Nanobody swaps against a CarD family regulator

The binder covers a mostly helical surface of its target, a CarD family transcriptional regulator from Eubacteriales, where hydrophobic side chains lie among charged and polar ones. All structures and outcomes here are computer predictions, and none has been checked by experiment.

Target sequence: MFQKGDFVVYGTVGVCRVEDITTLDMEGVSRDKLYYMLHPWYKENSTVYTPVDNEKAVIRSVLDRETALNLIEEIPALECFETDNDKQREEEYKKALKSCQCREWVRLIKTSYLRAMDRIAQGKKTTMVDDKYFKKAEEELYDELSVSLGIPVDRVKEYIQDRIEGKLIK

Starting nanobody sequence: QVQLQESGGGLVQAGGSLRLSCAGSGRLDIYFAVAWFRQAPGKEREFVSSINWGNGRTVYRDSVKGRFTIARDNAANAVYLQMNSLKPEDTAVYYCAALGIFTRRFYWGQGTQVTVSS

The two are predicted to dock like this:
Amino acid sequence: MFQKGDFVVYGTVGVCRVEDITTLDMEGVSRDKLYYMLHPWYKENSTVYTPVDNEKAVIRSVLDRETALNLIEEIPALECFETDNDKQREEEYKKALKSCQCREWVRLIKTSYLRAMDRIAQGKKTTMVDDKYFKKAEEELYDELSVSLGIPVDRVKEYIQDRIEGKLIK
Amino acid sequence: QVQLQESGGGLVQAGGSLRLSCAGSGRLDIYFAVAWFRQAPGKEREFVSSINWGNGRTVYRDSVKGRFTIARDNAANAVYLQMNSLKPEDTAVYYCAALGIFTRRFYWGQGTQVTVSS
Repeated sequence: MFQKGDFVVYGTVGVCRVEDITTLDMEGVSRDKLYYMLHPWYKENSTVYTPVDNEKAVIRSVLDRETALNLIEEIPALECFETDNDKQREEEYKKALKSCQCREWVRLIKTSYLRAMDRIAQGKKTTMVDDKYFKKAEEELYDELSVSLGIPVDRVKEYIQDRIEGKLIK
Repeated sequence: QVQLQESGGGLVQAGGSLRLSCAGSGRLDIYFAVAWFRQAPGKEREFVSSINWGNGRTVYRDSVKGRFTIARDNAANAVYLQMNSLKPEDTAVYYCAALGIFTRRFYWGQGTQVTVSS
């Protein structure tokens, strides 16, 4: 059970802070049912409510610093998705985003990047599908790692690369 | 960041072969890919071939498919470009480049001259 002040990843909404655990005064809702009141951390101010006991929700804690650093060191070894066609690839991208797993987001990023390189080499434009999912996966990954590492979101990309390259960073 | 050194360039007659090498001062396996580019006098630098370090997947410019082969050697920390059936239009300075995973920045070598005579 999460507590007030915790950072979580909530489905495809992304990084949220738990602002409260409360009941709702709404028609058709039990007055005894508890909800997390979630504030999307990097998005415009909007509130999301989800039941505390919602077994269908994908919700987890943001990675701690040690786990985030271990993930970063693992990035070069993570494999791209193996897909046979455009439809299968988009399904893998959707699955990766919905998994709420940083490792799967990295695999999506690497797969879409490999495809972009291949298409540019052939004189083609990148696809809308690859661009869409790439952008979303980067956003989710950088938002989470910003919280995990305690650094500004716009510094996360450089930090990842520096760490992979073995540069001394604090 | 890695420092790259190309070698193996030179003068060759049309129909001949050359093997270019790209050696890294640091580990190449931490980069997404290593690529070869080339630049002829008065032209823009153009992509030739790349290899993804992790899974070995290769990409070729259409004009070199079937003639050029890119390969990696983890033990030597190097990438090679075998160029067969060379044509005068292949004359250029050939550059090796390592591609950062998340910065998407190329880290360039110094280049090696390839000259194909008629």

Residues are numbered sequentially along each chain, not by an antibody scheme. Every swap is made in the binder, usually in its binding loops CDR1, CDR2 and CDR3. Each trial builds on, and is compared with, the best design so far.

1. If isoleucine 30 to glycine went into the binder, would the predicted complex be more or less stable? Result: Less stable. In CDR1, Ile30 rests against the target's Ile164 and Glu165. With glycine, the model finds no reliable placement for the binder. Losing a hydrophobic side chain and making the loop more flexible may both contribute. Ile30 stays.

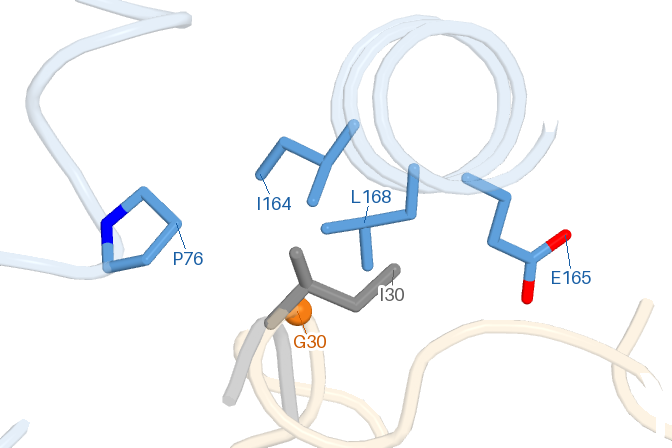
Isoleucine 30 to glycine near the target's Ile164 and Glu165, with the old side chain gray, the new one orange and target residues blue. Only one of the repeated predictions is pictured each time, with dashes for its possible hydrogen bonds; a bond that most other predictions lack is treated as absent in the text.

2. What does glycine 100 to isoleucine do to predicted binding? Result: Binding becomes much stronger. Gly100, in CDR3, only grazes the target's Tyr113 and Gln161, whereas isoleucine packs against Gln161. The binder's neighboring Ile101 moves from the target's Ile75 and Pro76 to Ile109, Lys110 and Tyr113, giving up a backbone hydrogen bond to Gln161. The branched side chain probably fills spare room and steadies the loop. This becomes the best design so far.

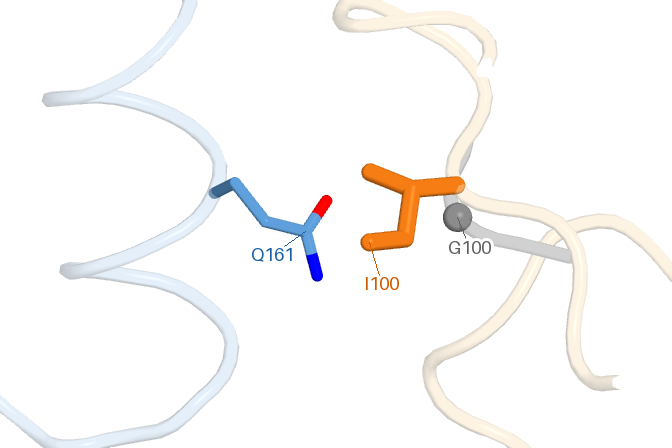
Glycine 100 to isoleucine beside the target's Gln161.

3. In the model, does phenylalanine 102 to isoleucine tighten or loosen the complex? Result: It loosens it greatly. The ring of Phe102, in CDR3, sits among the target's Ile75, Ile109, Leu141, Tyr142 and Ile160. Isoleucine leaves the binder without a dependable pose. Although hydrophobic too, it is shorter and lacks a flat ring, so it probably cannot fill this pocket. Phe102 stays.

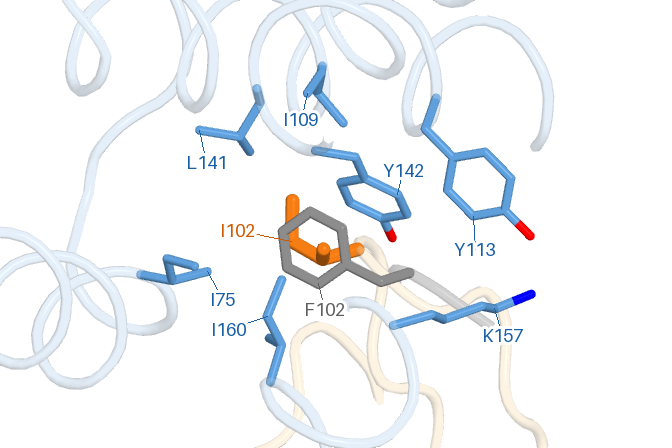
Phenylalanine 102 to isoleucine among the target's Ile75, Ile109, Leu141, Tyr142 and Ile160.

4. Would phenylalanine 32 to glycine make the modelled complex more or less stable? Result: Less stable. Phe32, in CDR1, covers the target's Lys110, Tyr113, Leu114 and Met117, while glycine merely brushes Leu114. The binder's Tyr31 also loses its hold on the target's Glu165. New contacts from CDR3 to the target's Gln161 and Met117 apparently cannot make up for the uncovered hydrophobic surface. The swap is dropped.

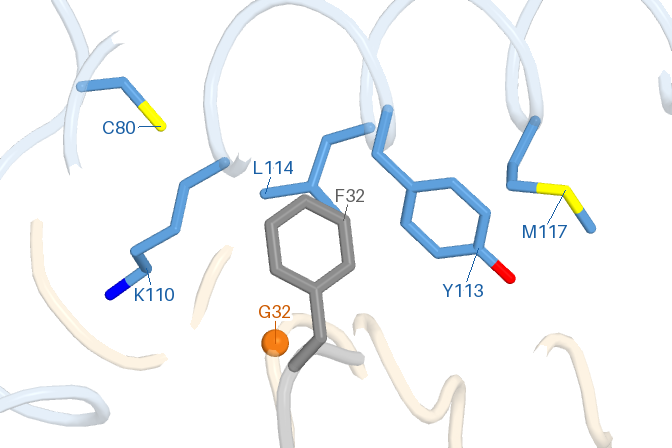
Phenylalanine 32 to glycine near the target's Lys110, Tyr113, Leu114 and Met117.

5. What consequence does tyrosine 31 to isoleucine have for predicted binding? Result: Binding becomes much weaker. Tyr31, in CDR1, lies against the target's Glu165 and hydrogen bonds to it. With isoleucine, the binder's position becomes uncertain. A purely aliphatic side chain may be a poor neighbor for this acidic residue, though the contacts cannot confirm that. Tyr31 stays.

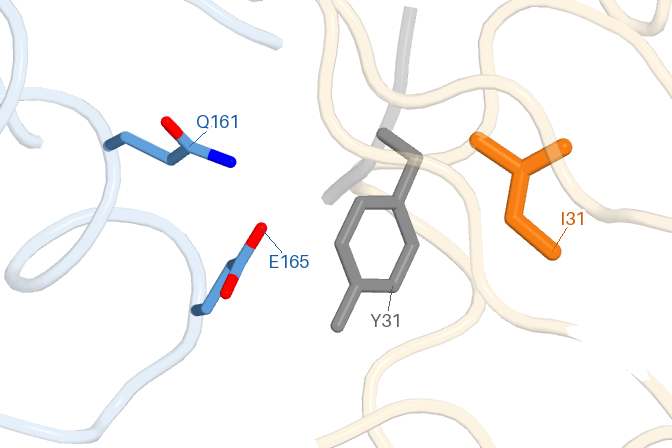
Tyrosine 31 to isoleucine near the target's Gln161 and Glu165.

6. Do asparagine 52 to glutamate and glycine 54 to valine together tighten or loosen the computed complex? Result: They tighten it. In CDR2, Asn52 hardly reaches the target's Leu114, and Gly54 has no lasting contact. The longer Glu52 packs against Leu114, and Val54 meets the target's Ala77. The binder's Phe32 trades the target's Met117 for Cys80, while its Phe47 and Asn55 gain the target's Ile120 and Glu79, respectively. Broader coverage is a likely reason, but neither swap can be credited alone. Both are carried forward.

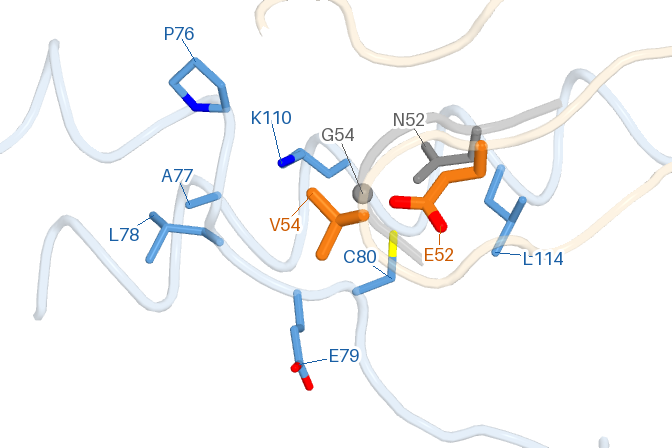
Asparagine 52 to glutamate and glycine 54 to valine near the target's Ala77, Glu79, Cys80 and Leu114.

7. With isoleucine 30 to valine, would the predicted complex be more or less stable? Result: Less stable. Valine keeps this CDR1 position in touch with the target's Ile164 but no longer reaches Glu165. Taken with the glycine trial, this suggests that the full length of isoleucine matters, down to a single methyl group. Ile30 stays.

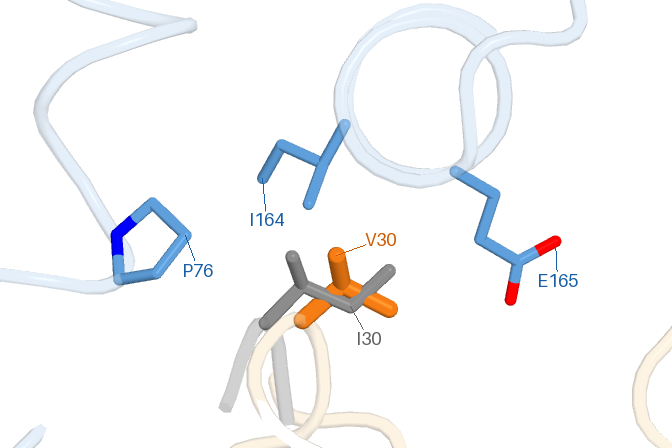
Isoleucine 30 to valine near the target's Pro76, Ile164 and Glu165.

8. How do isoleucine 100 to proline and phenylalanine 102 to aspartate affect predicted binding? Result: Binding becomes much weaker. Before these CDR3 swaps, Ile100 leans on the target's Gln161 and Phe102 fills the hydrophobic pocket; afterward, no convincing pose emerges. Burying aspartate's charge would be costly, and proline restricts the backbone and removes its amide hydrogen. Either or both could be responsible, and neither is kept.

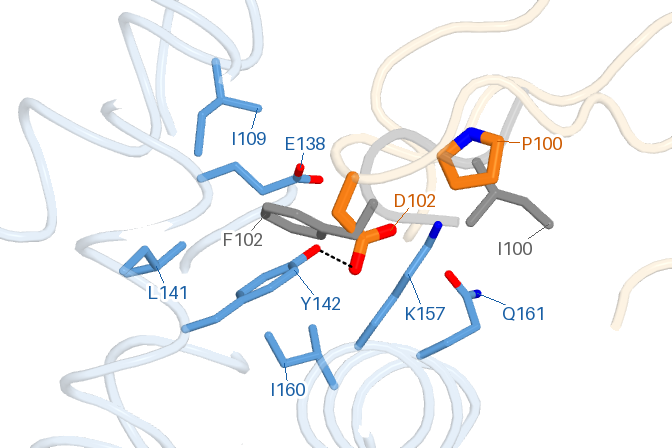
Isoleucine 100 to proline and phenylalanine 102 to aspartate near the target's Ile109, Leu141, Tyr142, Ile160 and Gln161.

9. In the model, do phenylalanine 32 to tyrosine and arginine 104 to asparagine tighten or loosen the complex? Result: They loosen it greatly. Phe32 contacts the target's Cys80, Lys110, Tyr113 and Leu114, and Arg104, in CDR3, lies against the target's Tyr113 and Phe134. The variant cannot be placed with confidence. Tyrosine's hydroxyl may crowd the site, and asparagine may be too short to reach the aromatic rings, but the trial cannot separate these effects. Both swaps are dropped.

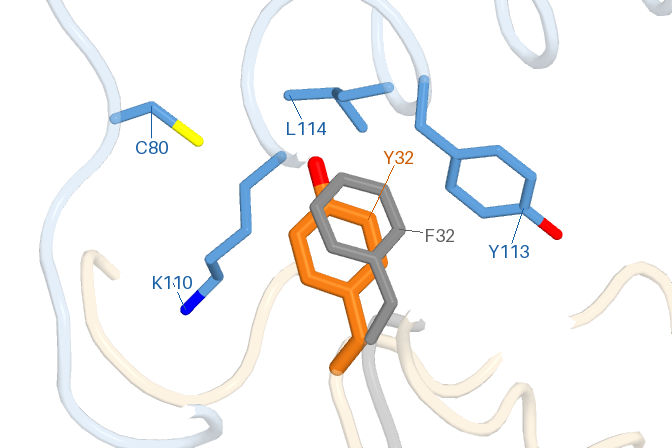
Phenylalanine 32 to tyrosine near the target's Cys80, Lys110, Tyr113 and Leu114.

10. If asparagine 55 to valine and phenylalanine 102 to tyrosine went in, would the modelled complex be more or less stable? Result: Far less stable. Asn55, in CDR2, touches the target's Glu79, and Phe102 occupies the pocket. With both replaced, the model settles on no trustworthy pose. A hydroxyl pushed among hydrophobic side chains is a plausible cause, though a contribution from valine cannot be excluded. Neither swap is kept.

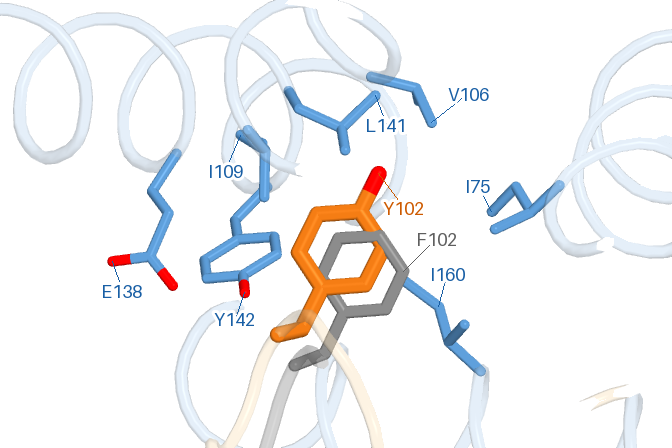
Phenylalanine 102 to tyrosine, laid onto the earlier design's pose, among the target's Ile75, Ile109, Leu141, Tyr142 and Ile160.

11. What do phenylalanine 32 to glutamate and isoleucine 101 to alanine do to predicted binding? Result: Binding becomes much weaker. Glu32 forms a salt bridge with the target's Lys110 but gives up Cys80, Tyr113 and Leu114. In CDR3, Ala101 touches the target's Tyr113 and Leu114, losing Ile101's contact with Lys110 and its backbone hydrogen bond to Tyr113. The whole binder shifts. The new charge pair apparently cannot repay the hydrophobic bulk removed by the two swaps, and both are dropped.

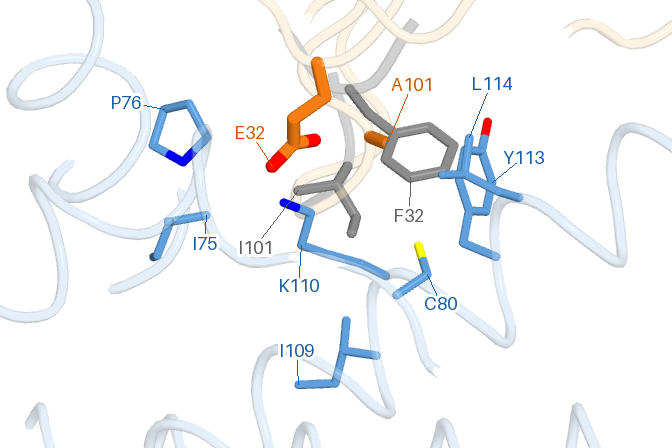
Phenylalanine 32 to glutamate and isoleucine 101 to alanine near the target's Cys80, Lys110, Tyr113 and Leu114.

12. Does phenylalanine 32 to leucine tighten or loosen the computed complex? Result: It tightens it. Leucine keeps the ring's contacts with the target's Lys110, Tyr113 and Leu114 while releasing Cys80. Several other contacts disappear, including the hydrogen bond from the binder's Tyr31 to the target's Glu165, so the contacts alone do not explain the gain. A smaller, more flexible hydrophobic side chain may simply fit this helix better. This becomes the best design so far.

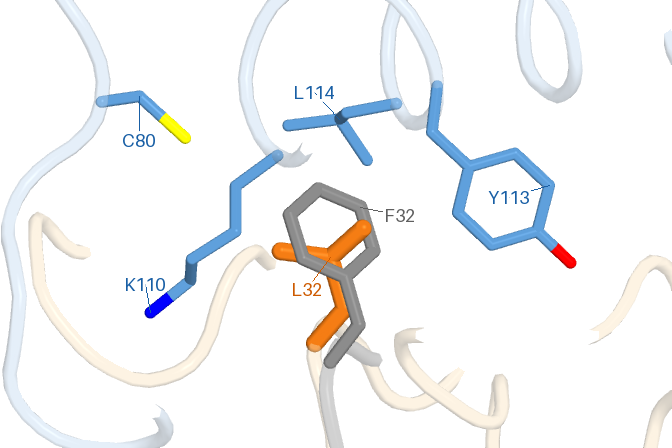
Phenylalanine 32 to leucine near the target's Cys80, Lys110, Tyr113 and Leu114.

13. Would threonine 58 to alanine make the predicted complex more or less stable? Result: About equally stable. Neither side chain at this CDR2 position keeps a contact with the target, which probably explains the tolerance. The binder's adjacent Arg57 gains a salt bridge to the target's Glu82 without any clear benefit. Thr58 stays.

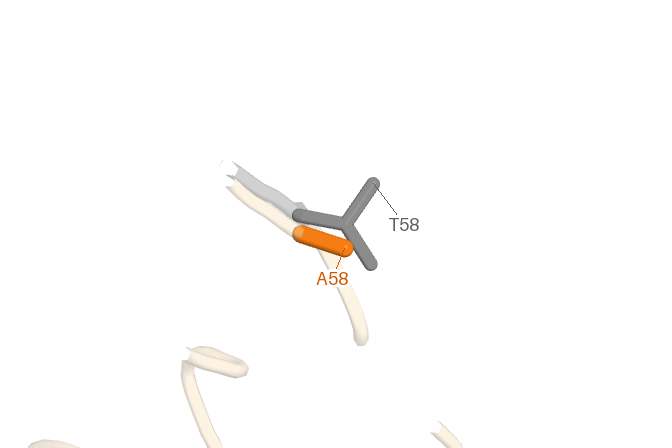
Threonine 58 to alanine, with no target residue close enough to be drawn.

14. What consequence does tyrosine 31 to leucine have for predicted binding? Result: Binding becomes weaker. Tyr31 now only skims the target's Glu165, while leucine packs against the target's Leu168, as do the binder's Val2 and Ile30. Meanwhile, the binder's Ile30, Ile100 and Arg104 lose their packing on the target's Glu165, Gln161 and Tyr113, respectively. Contacts at the edge seem to come at the expense of central ones. Since isoleucine also fares poorly, tyrosine may help position the loop even without its hydrogen bond. Tyr31 stays.

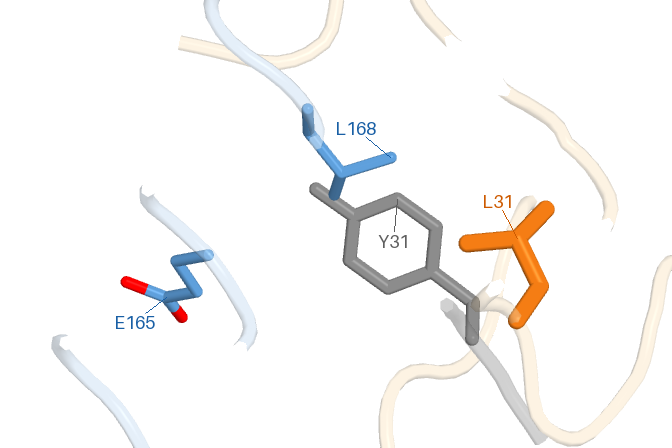
Tyrosine 31 to leucine near the target's Glu165 and Leu168.

15. In the model, do leucine 32 to glutamate and isoleucine 101 to tryptophan tighten or loosen the complex? Result: They loosen it greatly. Glu32 retains only the target's Lys110, losing Tyr113 and Leu114. Trp101 keeps the target's Ile75 and Lys110 but loses Pro76. As in trial 11, a charge on this largely hydrophobic patch is a likely problem, but both trials also change the binder's position 101, so glutamate's share is unknown. Neither swap is kept.

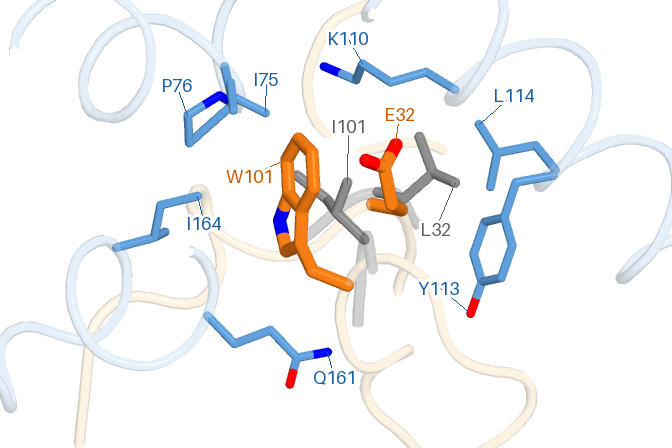
Leucine 32 to glutamate and isoleucine 101 to tryptophan near the target's Ile75, Pro76, Lys110, Tyr113 and Leu114.

16. With asparagine 55 to isoleucine, would the modelled complex be more or less stable? Result: About equally stable. Asn55 makes only glancing contact with the target's Glu79 and Cys80, whereas isoleucine packs against Glu79 and Glu82. A hydrophobic side chain probably gains little beside these acidic residues. This tolerance also hints that Tyr102, more than Val55, is the binder's trouble in trial 10. Asn55 stays.

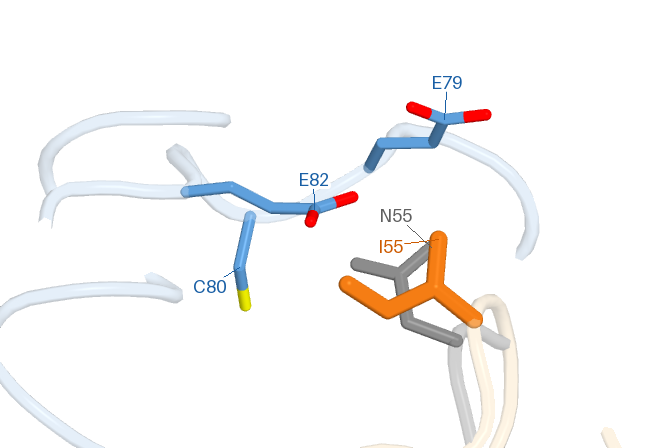
Asparagine 55 to isoleucine near the target's Glu79, Cys80 and Glu82.

The best design overall comes from trial 12. It combines phenylalanine 32 to leucine, asparagine 52 to glutamate, glycine 54 to valine and glycine 100 to isoleucine. Its interface is modelled with confidence, and its predicted binding is far stronger than that of the starting design.

Final nanobody sequence: QVQLQESGGGLVQAGGSLRLSCAGSGRLDIYLAVAWFRQAPGKEREFVSSIEWVNGRTVYRDSVKGRFTIARDNAANAVYLQMNSLKPEDTAVYYCAALIIFTRRFYWGQGTQVTVSS

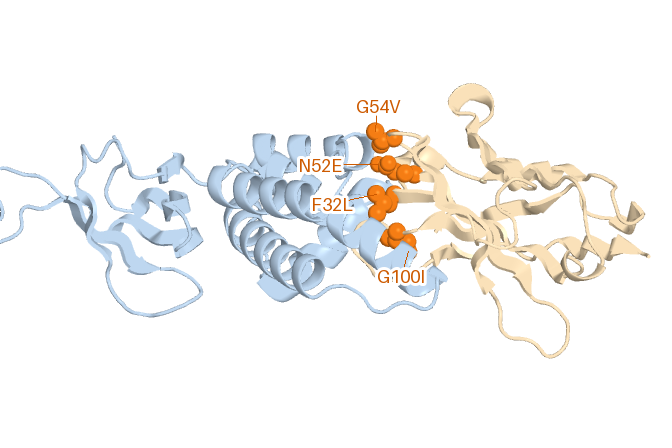
The whole final complex, with the target pale blue, the binder pale orange and the side chains that differ from the start as orange spheres.

What does this target want from a binder? The predictions favor a closely fitted hydrophobic center supplied by CDR3. The binder's Phe102 fills the pocket formed by the target's Ile75, Ile109, Leu141, Tyr142 and Ile160, and every variant that replaces it fares much worse. Beside it, the binder's Ile100 packs on the target's Gln161, and its Ile101 on Ile75, Pro76 and Lys110. The loop's backbone adds hydrogen bonds to the target's Tyr113 and Gln161, and the binder's Arg104 lies against Tyr113.

In CDR1, the predictions favor isoleucine at 30 against the target's Ile164 and Glu165, tyrosine at 31, and a medium-sized hydrophobic side chain, leucine, at 32 against the target's Lys110, Tyr113 and Leu114. In CDR2, Glu52 and Val54 help as a pair, while the single swaps at 55 and 58 make little difference.

The predictions argue against shortening the binder's Ile30, replacing its Tyr31 with an aliphatic residue, or stripping the side chain from 32. On the less direct evidence of paired swaps, they also discourage a charge or hydroxyl at 32 or 102, proline at 100, a much smaller or larger residue at 101, and asparagine at 104.